Scientist: A phenylalanine in one strand of the flagellar assembly factor FliW pairs its backbone with our 64-residue minibinder and also offers it an aromatic ring to lean on.

The target, from Paenibacillus, is: MITINSAVYGRMNVEDNQLYHFPQGIVGFSAISRYALVPFENTDFFVLHATEEDVSFILVPAAKAKREYAFEIDEDTVRMLDIEHPEEVAAFFIVNIVGDIPYINPKAPVLIVPRSQKGCQYVLTQSAYPIREPLRMEGASSC

The starting binder is: MIKLYYSNGEWYYYDEDGNKRIAPDLENILKKMYKKEVSSEEEIKERLKKAGKESYLLFKLLFR

Here is the predicted structure of the unmutated complex.
Amino acid sequence: MITINSAVYGRMNVEDNQLYHFPQGIVGFSAISRYALVPFENTDFFVLHATEEDVSFILVPAAKAKREYAFEIDEDTVRMLDIEHPEEVAAFFIVNIVGDIPYINPKAPVLIVPRSQKGCQYVLTQSAYPIREPLRMEGASSC
Amino acid sequence: MIKLYYSNGEWYYYDEDGNKRIAPDLENILKKMYKKEVSSEEEIKERLKKAGKESYLLFKLLFR
């Protein structure tokens, strides 16, 4: 168990199975490789919070933000994340707020592998997905 | 190479024989498995106000 002191979220106690290694970090934050994945109670969102710095990202599951989505993971990334089966991978989008509007980046999902406790931000170079798209929650218009 | 698809409320992939296989809803499993307690709603509101406007907008998104 680790305690994370966040200016925004306060004191967070996380279990060891919530700790993730990001060998390449997050785009723009490549020097930070150790994170905790923490769900928000009563929402669909997660926080990906660095364990040793006050840096964090809000994640939304891809399935909550898009009706249809597809991606391919290359062999180098399969090895980096120690993926053995496709069902081991969870996909999220980082939520960024610009001008009071939440956006996601479907071209670069954050991939999480609970079995190996590793993750990465993976750029879908071959996809036509945009790098910036307004967040629209599936079935959550009044939430 | 691993290919994953999301449509009609489910994740799936095709095995070596071309058969569709349903993948589990991992995000929901993690949400249930990772017991997470946030401070009370009032405590979070106070911290977000002190942290500034961007944090407050995130709070509104989370608690709408």
């Amino acid at each position: 168990m680790i305690t994370i002191n966040s200016a925004v979220y306060g004191r967070m106690n996380v279990e060891d199975n919530q700790l993730y290694h990001f060998p390449q970090g997050i785009v723009g934050f490549s020097a930070i490789s150790r994170y905790a994945l923490v769900p928000f109670e009563n929402t669909d969102f997660f926080v990906l919070h660095a364990t040793e710095e006050d840096v964090s990202f809000i994640l939304v599951p891809a399935a909550k933000a898009k009706r249809e989505y597809a991606f391919e993971i290359d062999e180098d990334t399969v090895r980096m994340l120690d993926i053995e089966h496709p069902e081991e991978v969870a996909a999220f989008f980082i939520v960024n707020i610009v001008g009071d509007i939440p956006y996601i980046n479907p071209k670069a999902p954050v991939l999480i592998v609970p079995r190996s406790q590793k993750g990465c931000q993976y750029v879908l170079t071959q996809s036509a997905y945009p790098i910036r798209e307004p967040l629209r929650m599936e079935g959550a218009s009044s939430c | 190479m691993i290919k994953l698809y999301y449509s009609n409320g489910e994740w799936y992939y095709y095995d070596e024989d071309g058969n569709k296989r349903i993948a589990p809803d991992l995000e929901n499993i993690l949400k249930k498995m990772y017991k997470k307690e946030v401070s009370s709603e009032e405590e979070i509101k106070e911290r977000l106000k002190k942290a500034g406007k961007e944090s407050y907008l995130l709070f509104k998104l989370l608690f709408r």

How does the rest fit?

Colleague: That residue is FliW's Phe71, and the binder's first strand runs alongside it. The binder's first helix reaches from FliW's Pro114 to Tyr20, and its last helix meets Phe40 and Phe45. All structures and outcomes here are computed, with each change in binding reflecting how a model rates the predicted interface. Each mutant is built on the current lead and compared with it.

Scientist: What happens with the binder replacements Tyr34 to Trp and Leu61 to Phe?

Colleague: They are predicted to destabilize the complex severely. Tyr34, in the first helix, hydrogen-bonds to FliW's Tyr20 and Asn17 backbone, while Leu61, in the last, touches FliW's Phe45 and Pro102. The mutant cannot be placed reliably, so crowding by either larger ring is only a guess.

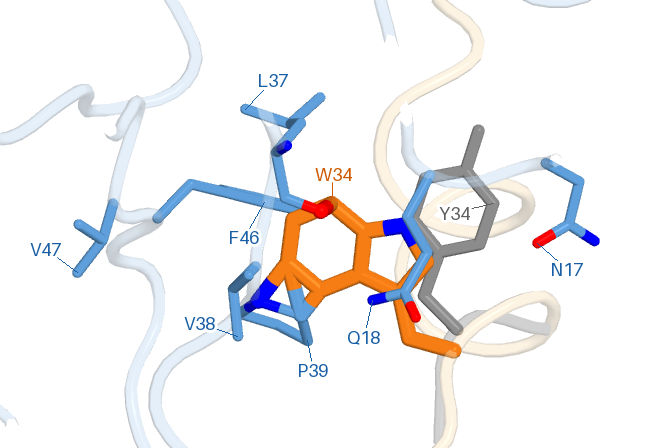
Binder Tyr34 to Trp near target Asn17, Gln18, Leu37 and Pro39, with the old side chain gray, the new one orange and target residues blue. Dashes in these pictures mark polar contacts in a single prediction; some don't hold up in repeat predictions, and the text doesn't count them.

Scientist: And Leu26 to Phe, in the first helix?

Colleague: That is predicted to destabilize the complex. The ring keeps leucine's contacts with FliW's Glu88, Val89, Ala90 and Pro114, reaches Glu87 and gains a backbone bond to Val89. The contacts don't explain the loss, though a rigid ring may fit this patch less comfortably.

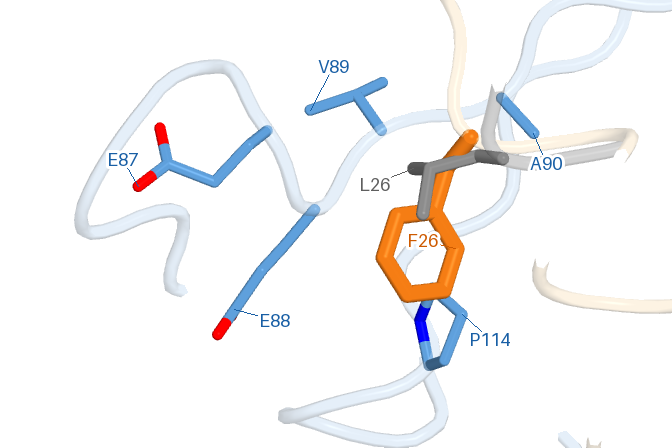
Binder Leu26 to Phe beside target Glu87, Val89 and Pro114.

Scientist: How about Glu10 to Lys with Val38 to Ala?

Colleague: The pair is predicted to stabilize the complex and becomes the current lead. Position 10, in the second strand, has no lasting target contact either way, and Ala38, in a loop, only grazes FliW's Glu41 and Asn42. Elsewhere, binder Tyr13 gains contacts with FliW's His85 and Glu87. The benefit may be indirect, or lysine may suit this acidic target.

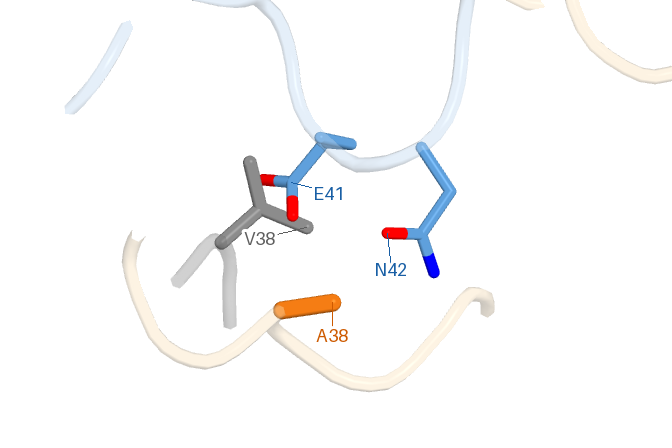
Binder Val38 to Ala near target Glu41 and Asn42, with the old binder overlaid on the new pose.

Scientist: What of Tyr6 to Gly and Leu26 to Arg?

Colleague: Destabilization is predicted. Gly6 keeps the first strand's backbone bond to FliW's Tyr69 but loses the ring that lies against Ala63, Arg67 and Tyr69. Arg26 bonds to FliW's Glu87 backbone, yet brings charge beside nonpolar Val89, Ala90 and Pro114. Either could be costly.

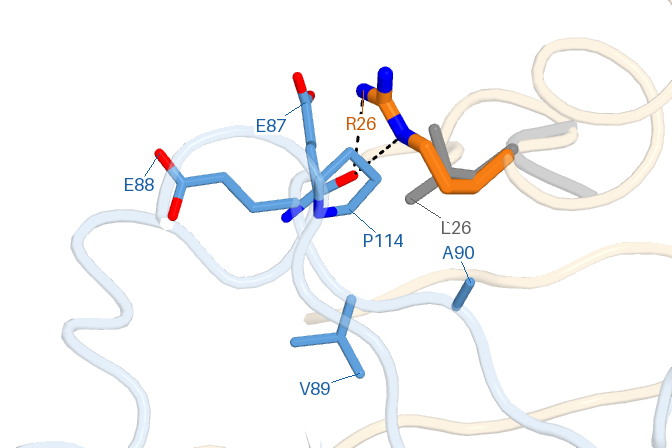
Binder Leu26 to Arg among target Glu87, Val89, Ala90 and Pro114.

Scientist: Suppose we combine Tyr34 to Phe, Glu37 to Asn and Ala51 to Asn.

Colleague: Predicted stability stays about level, so the current lead stands. Phe34 keeps the ring contacts but lacks the hydroxyl for hydrogen bonding. Asn37, in the loop after the first helix, gains backbone bonds to FliW's Pro39 and Glu41, while Asn51, in the second helix, gives up alanine's contact with FliW's Val8. Gains and losses may cancel.

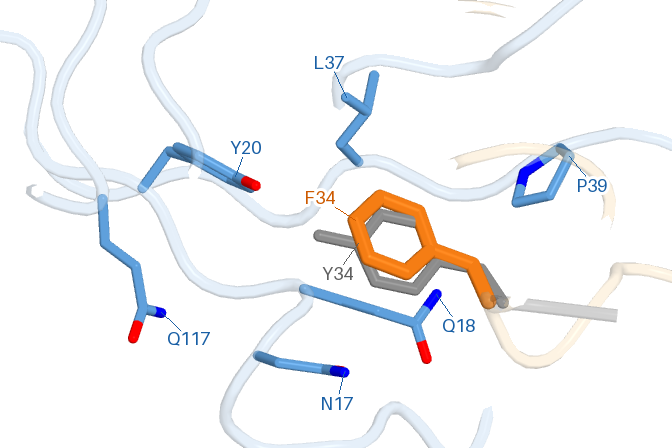
Binder Tyr34 to Phe beside target Asn17, Gln18, Tyr20 and Pro39.

Scientist: And Asn8 to Glu with Leu62 to Ile?

Colleague: They are predicted to leave stability essentially unchanged, and neither is kept. Loop position 8 only brushes FliW's Arg67 in both forms. In the last helix, Ile62 meets FliW's Phe40, Thr43 and Phe45 just as leucine does, while binder Tyr13 loses contact with His85 and Glu87.

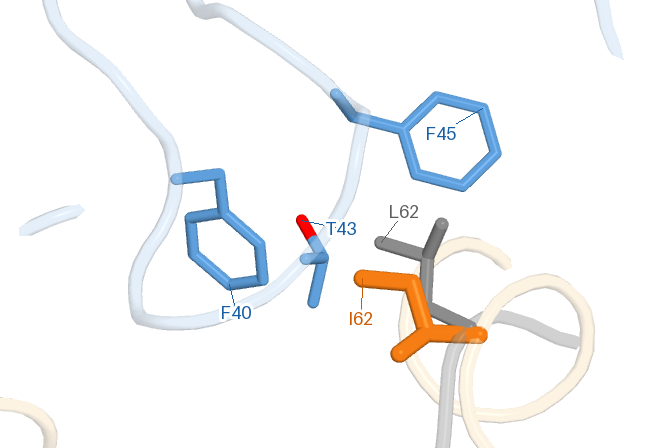
Binder Leu62 to Ile against target Phe40, Thr43 and Phe45.

Scientist: What do Pro24 to Glu, Ile44 to Leu and Glu54 to Leu do?

Colleague: They are predicted to destabilize the complex greatly. Loop position 24 loses FliW's Glu87, perhaps through charge repulsion. Leu44, in the second helix, moves from FliW's Glu41 to Tyr9 and Phe40, and Leu54, in the last, loses a faint touch on Ile97. The binder shifts, with its Leu4 taking over Ile2's backbone pairing to FliW's Ile73. No single replacement can be blamed.

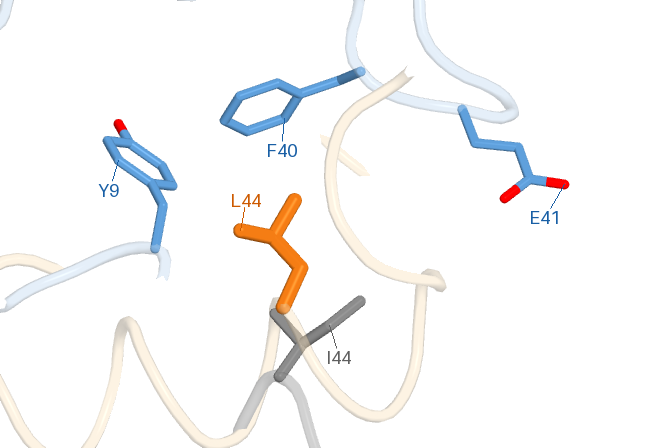
Binder Ile44 to Leu near target Tyr9, Phe40 and Glu41.

Scientist: How do Asn8 to Glu, Glu37 to Asn and Ser39 to Leu fare?

Colleague: The prediction is a more stable complex, and this mutant becomes the current lead. Ser39 offers only a backbone bond to FliW's Glu41. Leu39 pairs its backbone with Pro39 and Glu41 and nestles among Tyr9, Met12, Val38 and Phe40, a largely nonpolar group suited to leucine. Asn37 hydrogen-bonds to FliW's Gln18, where glutamate has no stable partner, and Glu8 remains peripheral. Leucine plausibly matters most, since the other two also occur in neutral mutants, but it isn't isolated.

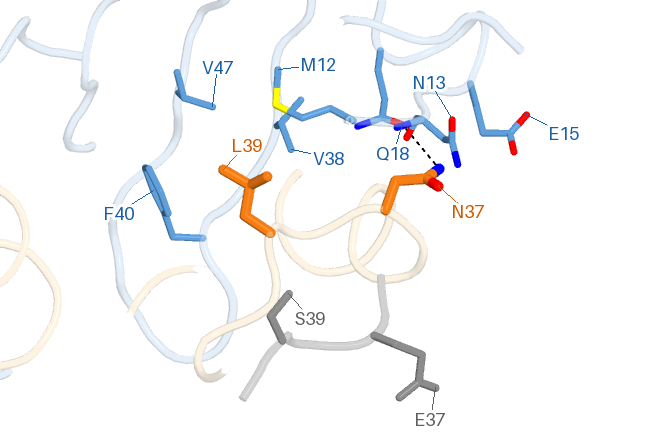
Binder Ser39 to Leu and Glu37 to Asn near target Met12, Gln18, Val38 and Phe40, with the old binder overlaid on the new pose.

Scientist: Then Lys3 to Met, Leu39 to Asn and Leu62 to Phe?

Colleague: A large destabilization is predicted. Met3, in the first strand, still touches FliW's Glu72 but cannot complement its charge. Polar Asn39 trades the nonpolar contacts and backbone pairing for a bond to FliW's Tyr9 backbone. Phe62 spreads onto Tyr9 and Ile58 of the target. I suspect the loosened loop, though the others may contribute.

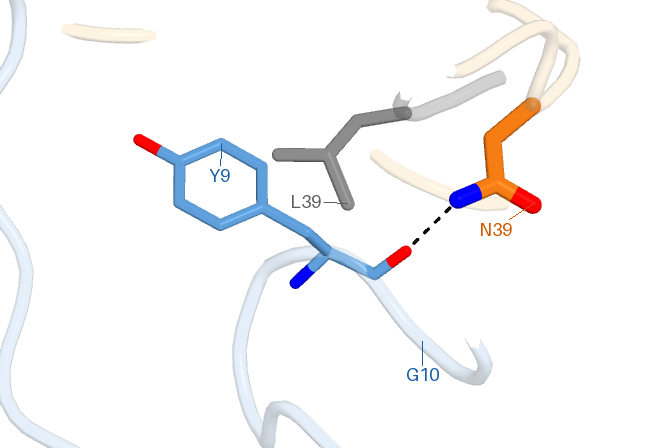
Binder Leu39 to Asn near target Tyr9 and Gly10, with the old binder overlaid on the new pose.

Scientist: What about Arg47 to Ile with Leu62 to Val?

Colleague: Little change in stability is predicted, and the current lead remains. Arg47, in the second helix, bonds to the backbone of FliW's Ala7 and Val8, whereas isoleucine merely rests on Val8. The smaller Val62 still reaches FliW's Phe40 and Phe45. Arginine's bonds look dispensable here, unless the valine compensates.

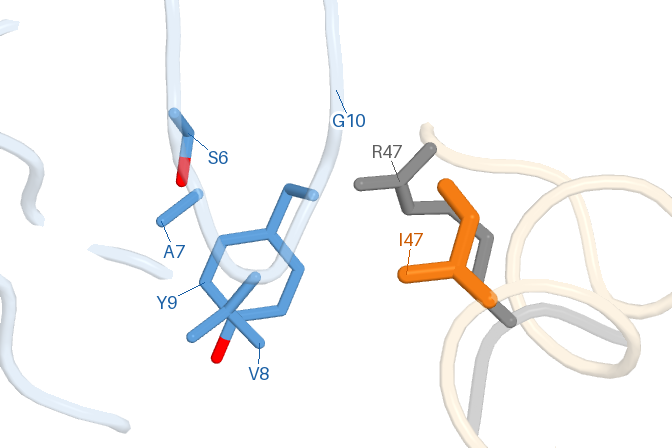
Binder Arg47 to Ile beside target Ala7, Val8 and Tyr9.

Scientist: And Lys31 to Leu, Ala38 to Glu and Arg47 to Phe?

Colleague: Together they are predicted to destabilize the complex sharply. Position 31, in the first helix, exchanges a bond to FliW's Thr43 backbone for contact with Phe46. Glu38 loses alanine's contacts with FliW's Pro39 and Glu41, possibly repelled by the latter, and Phe47 finds no regular partner. The binder shifts, pulling its Leu39 away from FliW's Tyr9 and Met12.

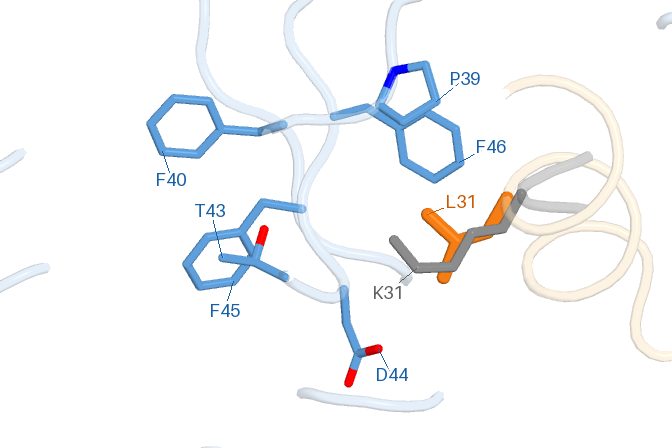
Binder Lys31 to Leu near target Thr43, Asp44 and Phe46.

Scientist: What does Leu62 to Ile do alone?

Colleague: It is predicted to stabilize the complex, giving a new current lead. Here leucine touches FliW's Phe40 and Phe45, while isoleucine also reaches Thr43 and Ile58, suggesting a snugger fit. The same replacement is neutral alongside Asn8 to Glu in the earlier background, so its value may depend on the remodelled binder loop.

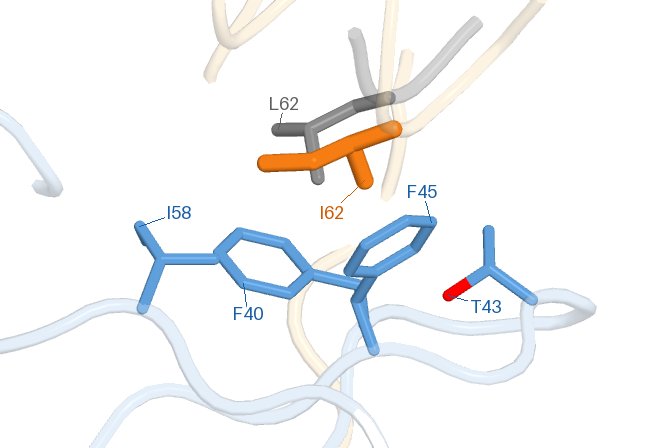
Binder Leu62 to Ile among target Phe40, Thr43, Phe45 and Ile58.

Scientist: How about Met1 to Tyr, Tyr5 to Phe and Leu26 to Ile?

Colleague: The complex is predicted to be destabilized. Each keeps its FliW partners: Glu72 and Glu75 for position 1, Ala70 for position 5, and Glu88 through Ala90 plus Pro114 for position 26. Binder Ile2 and Tyr13 lose some contacts, but the cause is unclear.

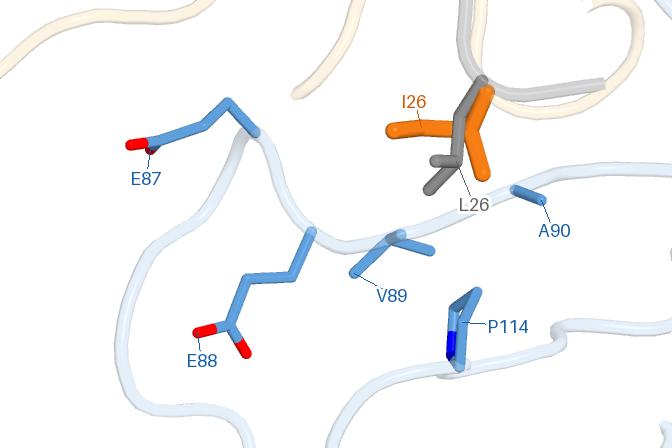
Binder Leu26 to Ile beside target Val89, Ala90 and Pro114.

Scientist: And Leu4 to Phe with Phe63 to Tyr?

Colleague: Those are predicted to destabilize the complex heavily. Phe4 keeps its backbone pairing with FliW's Phe71 but extends to Ile73, where binder Ile2 loses its side-chain contact, which suggests crowding. Near the binder's end, the more polar Tyr63 keeps FliW's Thr43 but loses Phe40. Both are suspects.

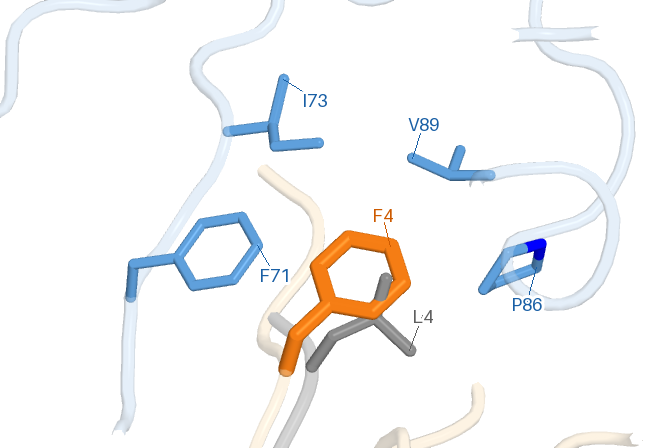
Binder Leu4 to Phe among target Phe71, Ile73, Pro86 and Val89.

Scientist: What if we revert Leu39 to Ser and Ile62 to Leu?

Colleague: Reverting is predicted to destabilize the complex. Ser39 only skims FliW's Tyr9, without the backbone pairing, and binder Asn37 lets go of FliW's Gln18. Leu62 retains just Phe45. That supports the value of both nonpolar fits without separating them.

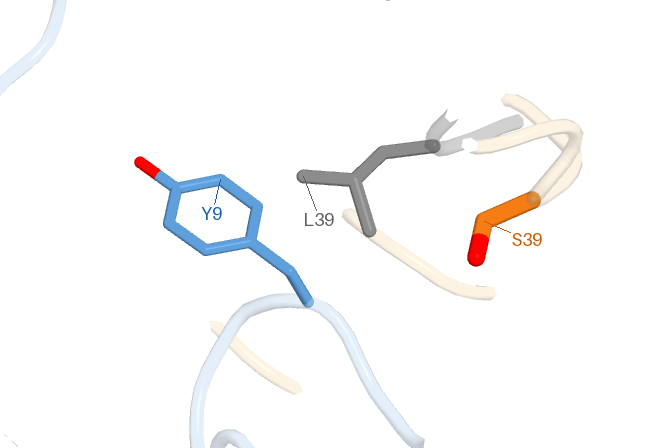
Binder Leu39 to Ser near target Tyr9, with the old binder overlaid on the new pose.

Scientist: And Met1 to Gly with Ala38 to Leu?

Colleague: Again the prediction is destabilization. Gly1 keeps the backbone bond to FliW's Glu75 but has no side chain to lay against Glu72. Leu38 touches FliW's Pro39 and Glu41 as alanine does, so its bulk finds no new partner. Either could account for the decline.

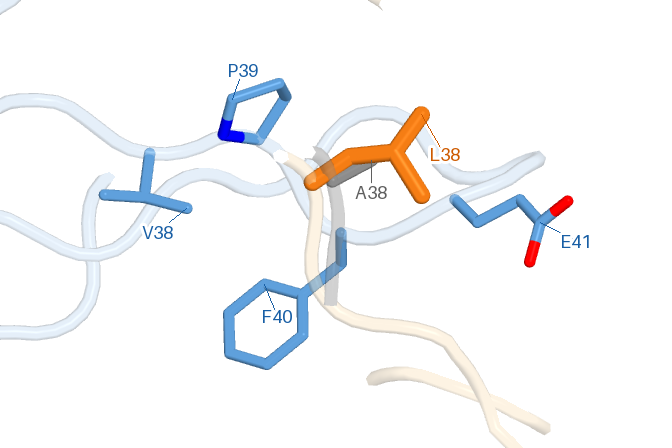
Binder Ala38 to Leu beside target Pro39 and Glu41.

Scientist: What about Ser7 to Asp and Leu26 to Met?

Colleague: Predicted stability hardly moves, so the current lead stays. Asp7, in the first strand, sits against FliW's like-charged Glu68, which serine only grazes. Met26 keeps all of leucine's partners, perhaps because it is similarly nonpolar and pliable.

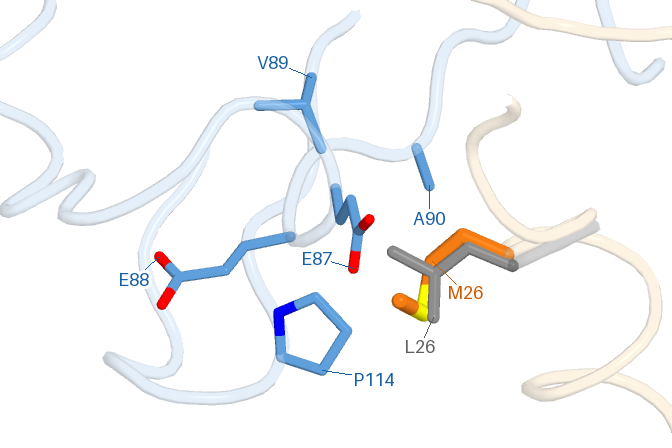
Binder Leu26 to Met beside target Glu88, Val89, Ala90 and Pro114.

Scientist: Which design is best overall?

Colleague: The current lead, carrying Asn8 to Glu, Glu10 to Lys, Glu37 to Asn, Val38 to Ala, Ser39 to Leu and Leu62 to Ile. It is predicted to form a far more stable complex than the start, with a confidently modelled interface.

Its sequence is: MIKLYYSEGKWYYYDEDGNKRIAPDLENILKKMYKKNALSEEEIKERLKKAGKESYLLFKLIFR

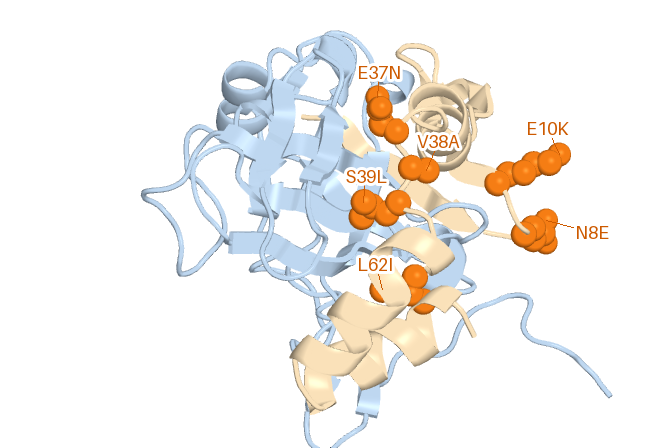
The final complex, with the target pale blue, the binder pale orange and side chains that differ from the start as orange spheres.

Scientist: So what does FliW want from a binder?

Colleague: The predictions favor a strand paired with FliW's Tyr69, Phe71 and Ile73, carrying Ile2, Leu4 and Tyr6. In the first helix, they favor a pliable nonpolar residue at 26, leucine or perhaps methionine, and tyrosine or possibly phenylalanine at 34. The following loop does best with Asn37, a small Ala38, and Leu39 against FliW's Tyr9, Met12, Val38 and Phe40. In the last helix, Leu61, Ile62 and Phe63 cover FliW's Phe40 and Phe45.

They disfavor phenylalanine at binder position 26. Less certainly, since these replacements come in groups, they argue against larger rings at 4, 34 or 61, glycine at 1 or 6, arginine or isoleucine at 26, polar residues at 39, and acidic residues at 24 or 38, which face the target's glutamates.